Biochemist: The target is a DUF3006 domain-containing protein from an unclassified member of the Halobacteriales, possibly just one domain of it. Its sequence is: MVQCWLVERDYGSRNLITLVYATPDGEREHRKEIPVTAIRNGAVTVTAAKAIDETDLTAAADPDRYRQEIERLRDEHEPDDTL

The starting binder is a nanobody, numbered sequentially along its chain: QVQLQESGGGLVQAGGSLRLSCAASERSSDISTVGWFRQGPGKEREFAAAIDFILEKTYYADSVKGRFTISRDNDKNTVYLQMNSLKPDDTAVYYCAAASSGGFFWPYHPGSYKYWGQGTQVTVSS

Predicted structure:
């Protein structure tokens, strides 16, 4: 399990949201699409960070940008802060 | 290109109320979040409140929770910030800002916002 931070939130459609969590070095990510209604109704809670199994991580799409944003996020948020 | 216009600022006594408005020049499906930021004398610009249209969630800085309420007129391109129980420390230029639906953003972070208004002055006297 690795603590990963929310580095991207993309509303690709009005029905789905893409969430990207990245490792602190920015090198690996977990990318998942979630129905917007699941967040609205509380079935899914979106936190600033979450623990992710290493086997679920893949190479990050934008390592340098993600690393820089994680530095900012860790200064501004507790891991369990919610969106 | 979206243009934002704030209104409703002014001078008010401590304990009073003001309602700020942020009107957008056009409705855009690209805009998912409107936020309010403020900059007091000699201070850095800081987050006050935001409303996410997609998630239907509101966000508040700790310093304004319980006193400020952000809302949206569903039929208009307008977001409101109702400010109650105002204190001298709330004196600032208040800016509205809008974020696009794609890419990287957090409602608290000014770098997440693509469009910015010119600001409206709020002054709270003793």
């Amino acid at each position: 399990m690795v603590q990963c931070w929310l580095v991207e939130r993309d509303y690709g459609s009005r029905n789905l949201i893409t969430l990207v969590y990245a490792t602190p070095d920015g090198e690996r990510e977990h990318r998942k699409e979630i129905p917007v209604t699941a967040i609205r109704n509380g079935a899914v809670t979106v936190t600033a960070a979450k623990a992710i199994d290493e086997t679920d991580l893949t190479a990050a799409a934008d390592p340098d940008r993600y690393r820089q944003e994680i530095e900012r996020l860790r200064d501004e948020h507790e891991p369990d802060d919610t969106l | 290109q979206v243009q934002l216009q704030e209104s409703g600022g002014g001078l008010v006594q401590a304990g009073g109320s003001l309602r700020l408005s942020c009107a957008a020049s056009e409705r855009s499906s690209d805009i998912s979040t409107v936020g309010w930021f403020r900059q007091g004398p000699g201070k850095e610009r800081e987050f006050a409140a935001a409303i996410d249209f997609i998630l239907e969630k509101t966000y508040y800085a700790d310093s304004v929770k319980g006193r400020f309420t952000i809302s949206r007129d569903n039929d208009k391109n307008t977001v409101y910030l109702q400010m109650n129980s105002l204190k001298p420390d709330d004196t600032a230029v208040y800016y509205c800002a809008a974020a696009s639906s794609g890419g990287f953003f957090w409602p608290y972070h000014p770098g997440s916002y693509k469009y910015w208004g010119q600001g409206t002055q709020v002054t709270v006297s003793s």

Where does it sit?

Structural biologist: Across the target's strand from Leu6 to Tyr11, the helical residues Ile39, Arg40, Arg72 and Leu73, and the tail ending at Leu83. The binder mainly uses its CDR2 and CDR3 loops. Every structure and binding effect here is computed, not measured.

Biochemist: Each round builds on the best design so far, the baseline. Is S32R+L55V+Y108F good or bad for binding?

Structural biologist: Bad, by prediction. In the baseline, binder Ser32 in CDR1 and Leu55 in CDR2 rest on target Tyr11, Leu55 also meets Ile39, and Tyr108 in CDR3 lies against His77. The variant cannot be placed reliably, so the cause is unclear. The starting design stays.

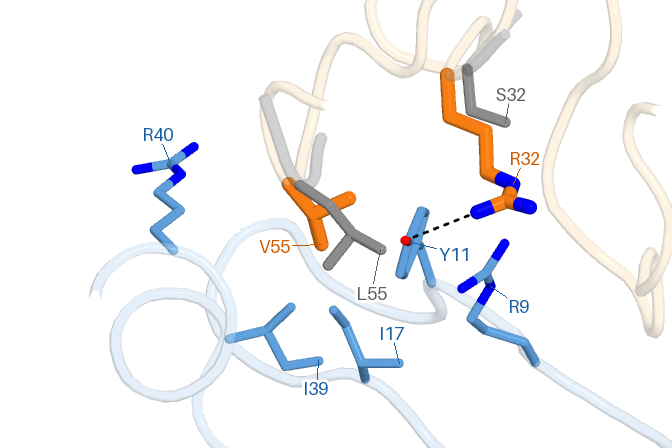
L55V and S32R near target Arg9, Tyr11 and Ile39, with old side chains gray, new ones orange and target residues blue. Dashes in these pictures mark polar contacts in a single prediction; only those that persist from model to model count as bonds in the text.

Biochemist: What happens to binding in the F105V+W106F variant?

Structural biologist: It likely stays put, so the baseline does too. Both CDR3 side chains shrink: Val105 only grazes target Arg9, and Phe106 keeps Leu6, Leu73 and Leu83 but loses Ala48 and His77. New contacts, from binder Leu55 to target Ile17 and binder Tyr108 to target Leu83, may compensate.

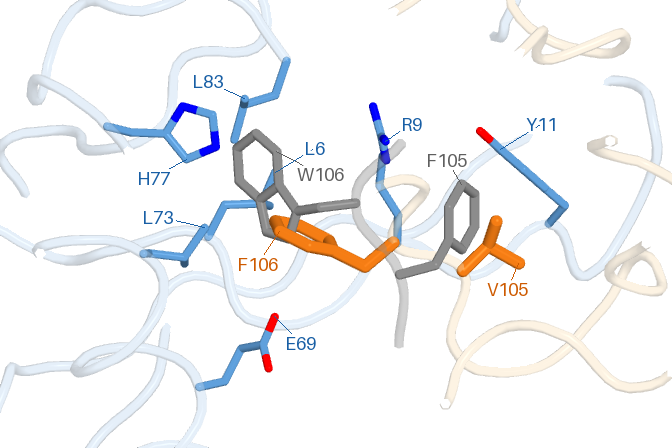
W106F and F105V beside target Leu6, Arg9, Leu73 and Leu83.

Biochemist: Categorise L55A+G102K: affinity-enhancing, reducing or neutral?

Structural biologist: Predicted affinity-enhancing, and it becomes the baseline. Ala55 only brushes target Tyr11 and Ile39, but Lys102 in CDR3 lies along the acidic Asp10, which glycine hardly reached. Binder Ser32 and the Gly103 backbone also gain hydrogen bonds to target Arg9. A closer fit along the strand may outweigh the lost leucine contacts.

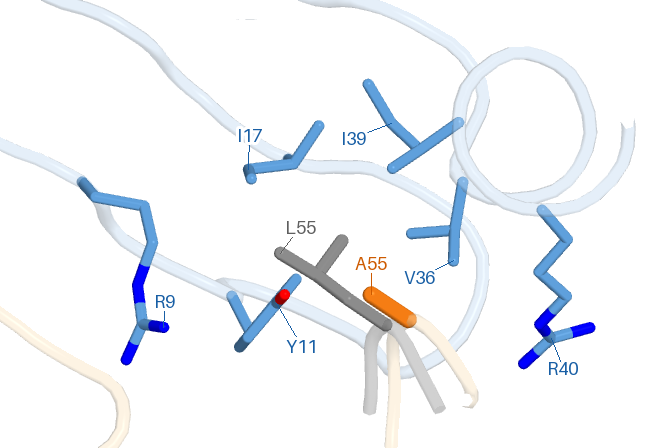
L55A near target Tyr11, Val36, Ile39 and Arg40.

Biochemist: How would binding shift if the binder took on D52F+K102Q?

Structural biologist: It would likely weaken sharply, and no dependable pose emerges. Binder Asp52 in CDR2 forms a salt bridge with target Arg9 and a hydrogen bond with Tyr11; phenylalanine can do neither. Gln102 also removes a positive charge beside target Asp10. Either loss could matter.

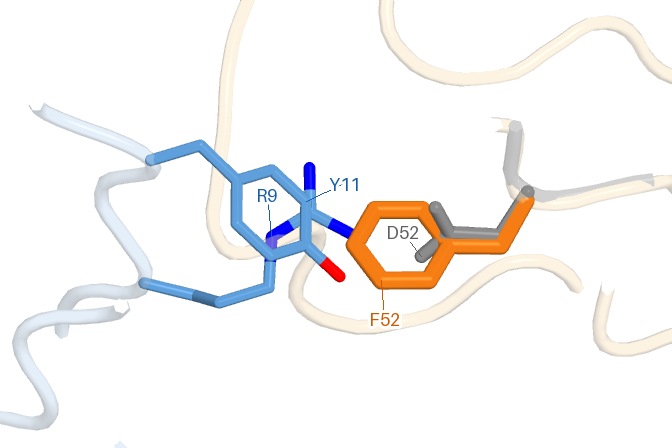
D52F laid onto the earlier design's pose, beside target Arg9 and Tyr11.

Biochemist: Is S101N+F105P+H109Y predicted to be the better binder?

Structural biologist: Yes, and all three CDR3 substitutions carry forward. Asn101 keeps serine's backbone hydrogen bond to target Tyr11. Pro105 lies along Leu6 through Arg9, where phenylalanine met only Arg9, and may stiffen the loop. Tyr109 retains histidine's hydrogen bond to Glu76, adds one to His77 and leans on Arg72. They share the credit.

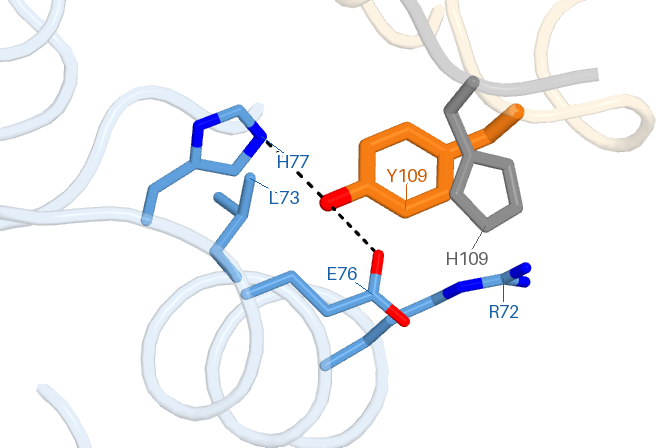
H109Y among target Arg72, Leu73, Glu76 and His77.

Biochemist: Describe how K102I+P105G+Y108F binds compared with the baseline.

Structural biologist: Far more weakly, by prediction, with no trustworthy placement. Isoleucine removes the charge beside target Glu8 and Asp10, glycine swaps the ring lying on the strand for flexibility, and phenylalanine drops a hydroxyl near His77. The baseline stands.

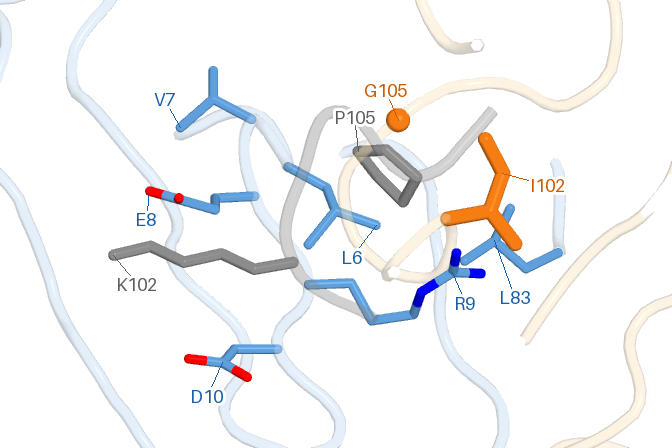
P105G and K102I laid onto the earlier design's pose, along target Leu6 to Asp10.

Biochemist: Good or bad for binding: K102T+P105W+Y109E?

Structural biologist: Predicted very bad, and the pose is unresolved. Binder 102 again loses its charge, and tryptophan may be too bulky for proline's seat on the strand. Glu109 replaces an aromatic ring with a negative charge near target Glu76, possibly causing repulsion.

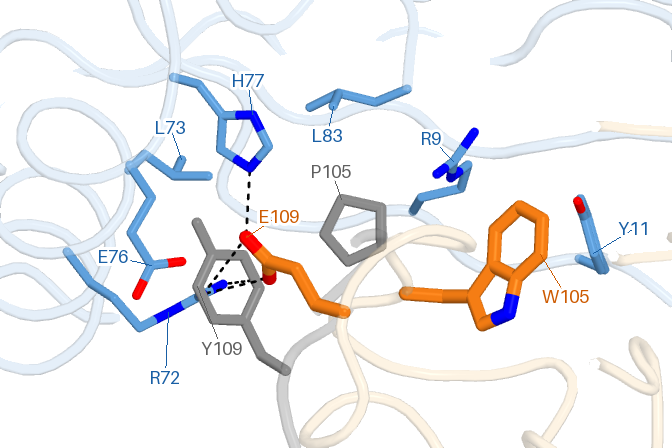
P105W and Y109E with target Arg9, Arg72, Glu76 and His77.

Biochemist: What happens to binding with P105W+P107F?

Structural biologist: It likely falls steeply, without a settled pose. Binder Pro105 covers the target strand, whereas Pro107 merely skims target Leu83. They flank binder Trp106, so replacing both with large aromatics may distort the loop that presents it.

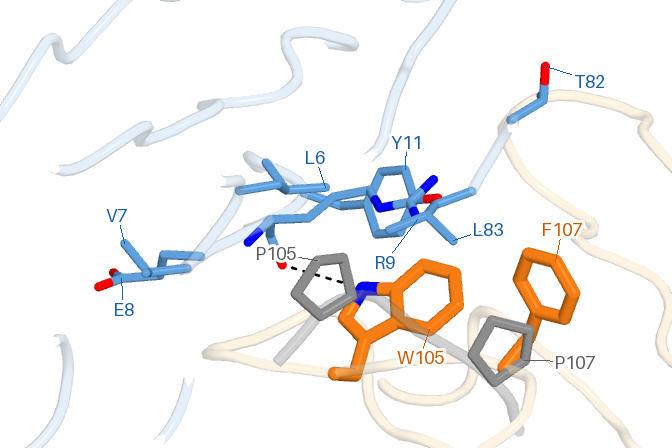
P105W and P107F near target Leu6, Arg9 and Leu83.

Biochemist: How would you categorise N101Q+G103A?

Structural biologist: Strongly affinity-reducing in the prediction, with no credible complex. Binder Asn101 and Gly103 pair backbone to backbone with target Tyr11 and Arg9, respectively. Such close pairing may leave little room for a longer side chain or an added methyl, though that is only inference.

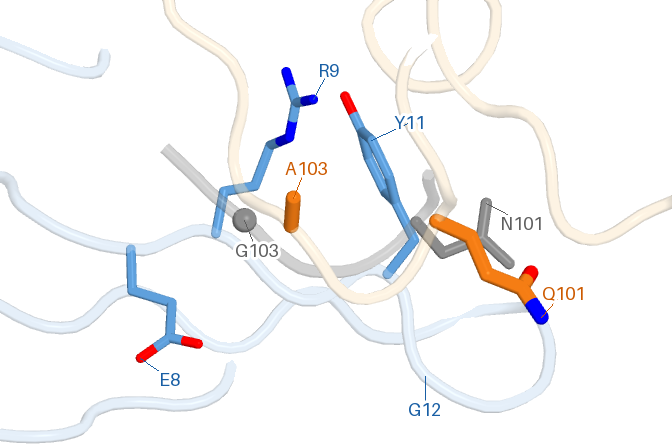
N101Q and G103A laid onto the earlier design's pose, beside target Glu8, Arg9 and Tyr11.

Biochemist: How would binding shift with E56R+Y109F?

Structural biologist: It would probably weaken greatly, and the placement is uncertain. Binder Glu56 in CDR2 forms a salt bridge with target Arg40, so arginine would set like charges together. Phe109 keeps the ring but lacks the hydroxyl for hydrogen bonding near target Glu76 and His77. The two effects cannot be separated.

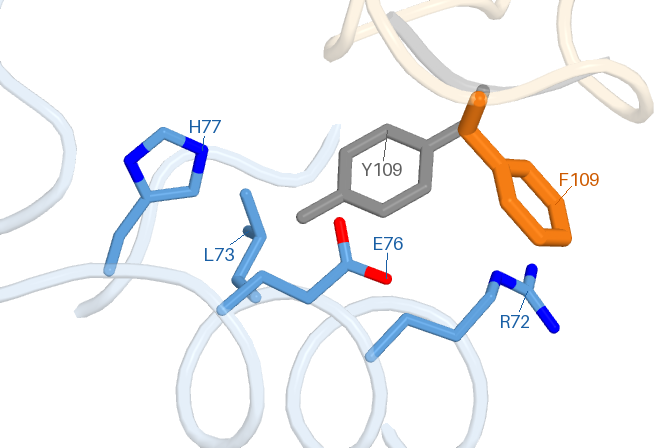
Y109F beside target Arg72, Glu76 and His77.

Biochemist: Is N101I+F104G+Y108I predicted to bind better?

Structural biologist: No, far worse. Ile101 preserves the contacts with target Tyr11, but Gly104 gives up phenylalanine's contacts with Val7, Glu69 and Leu73, and Ile108 scarcely reaches His77. Binder Gly103 and Pro105 also let go of target Arg9, suggesting that the loop loosens from the strand.

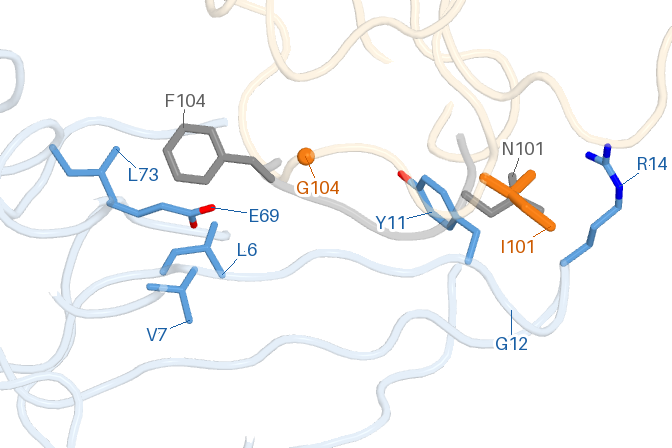
N101I and F104G near target Val7, Tyr11, Glu69 and Leu73.

Biochemist: How does A55G+Y109N bind compared with the baseline?

Structural biologist: Much more weakly, the prediction says, and it offers no firm pose. Binder Ala55 makes only light contact, though glycine could loosen CDR2. Asparagine is probably too short to replace Tyr109 against target Arg72, Glu76 and His77.

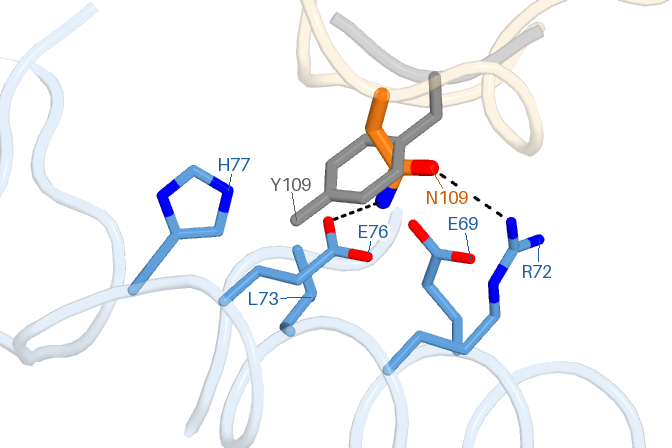
Y109N near target Arg72, Glu76 and His77.

Biochemist: Is S32F+W106F good or bad for binding?

Structural biologist: Predicted very bad. Phe32 still meets target Tyr11 but loses serine's hydrogen bond to Arg9. Phe106 keeps Leu6, Ala48, Leu73 and Leu83 while losing His77, Asp81 and Thr82. W106F was tolerated alongside F105V, so position 32 or the altered loop may explain the difference.

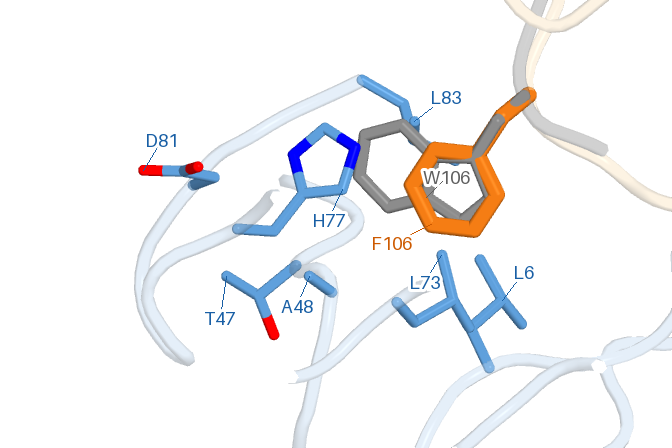
W106F among target Leu6, Ala48, Leu73, His77 and Leu83.

Biochemist: What happens to binding in the I54L+Y59S+K102R variant?

Structural biologist: It likely drops a long way. Arg102 gains a salt bridge with target Glu8, but in CDR2, Leu54 loses Val36 and Ser59 cannot reach Leu83 as tyrosine did. Binder Lys57 loses its hydrogen bond to Leu83, and binder Asp52 its salt bridge to Arg9. The new charge pair apparently cannot offset this.

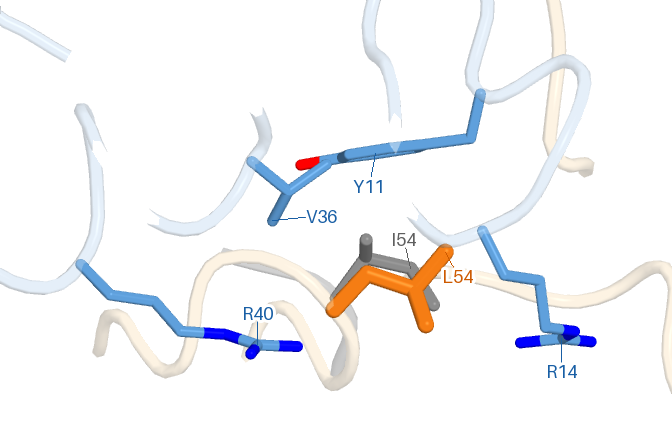
I54L beside target Tyr11, Val36 and Arg40.

Biochemist: Categorise I54V+A55L+G111D.

Structural biologist: Affinity-enhancing by prediction, making it the baseline. Val54, beta-branched like isoleucine, keeps target Tyr11 and Val36. The restored Leu55 presses against Tyr11, Ile39 and Leu83. Asp111 in CDR3 forms a salt bridge with Arg72, where glycine had no lasting contact. The gain comes even though binder Asp52 loses its salt bridge to target Arg9, which now bonds to the binder's Ser100 backbone.

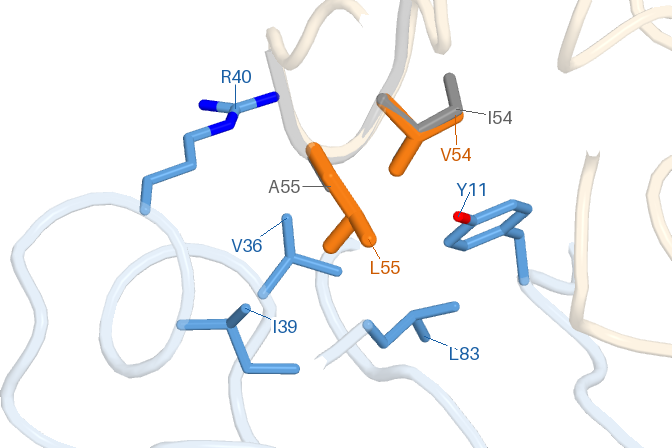
I54V and A55L beside target Tyr11, Val36, Ile39 and Leu83.

Biochemist: How would binding shift with F53L+F104P?

Structural biologist: It would probably strengthen, and both are kept. Leu53 in CDR2 loses phenylalanine's faint contact with target Arg40, and Pro104 only grazes the surface where phenylalanine met Val7, Glu69 and Leu73. Binder Asn101 gains a backbone hydrogen bond to target Arg9, while Trp106 loses one to Leu6. The contacts hardly explain the gain. Proline may hold the loop in shape, as glycine here would not.

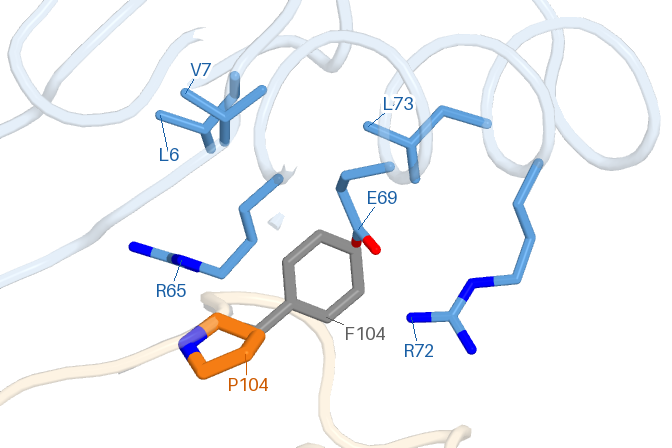
F104P near target Val7, Arg65, Glu69 and Leu73.

Biochemist: Which design is best overall?

Structural biologist: That one, carrying F53L+I54V+S101N+G102K+F104P+F105P+H109Y+G111D. It is predicted to bind far better than the start, with moderate confidence in the interface. Its sequence is: QVQLQESGGGLVQAGGSLRLSCAASERSSDISTVGWFRQGPGKEREFAAAIDLVLEKTYYADSVKGRFTISRDNDKNTVYLQMNSLKPDDTAVYYCAAASNKGPPWPYYPDSYKYWGQGTQVTVSS

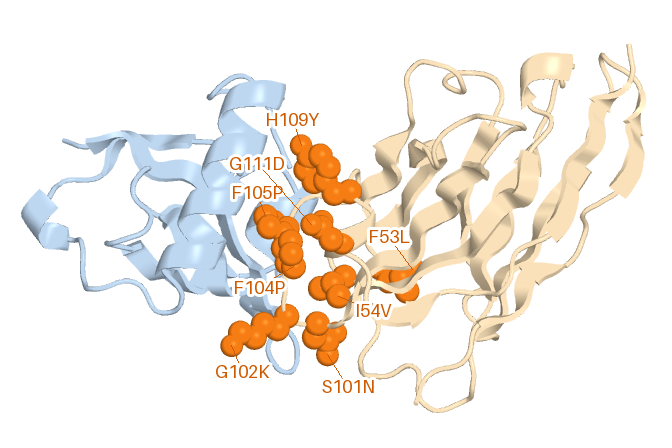
The final complex, with the target pale blue, the binder pale orange and side chains differing from the start as orange spheres.

Biochemist: So what does this target want from a binder?

Structural biologist: The predictions favor a CDR3 fitted closely to the target strand: backbone hydrogen bonds from binder 100, 101 and 103 to Arg9 and Tyr11, glycine at 103, and prolines at 104 and 105. Binder Trp106 occupies the largely hydrophobic patch around target Leu6, Leu73 and Leu83, while Tyr108 and Tyr109 meet His77 and the adjoining helix.

Around target Tyr11, they favor small polar residues at binder 32 and 52, a beta-branched one at 54 and leucine at 55, although alanine also served there. Binder Lys57 and Tyr59 hold the target's tail. Charges should be complementary: binder Glu56 with target Arg40, Asp111 with Arg72, and Lys102 beside Glu8 and Asp10.

They disfavor bulk at binder 32 and 52, glycine or tryptophan at 105, like charges facing each other, and losing Tyr109. Because substitutions always came in groups, each preference remains an inference.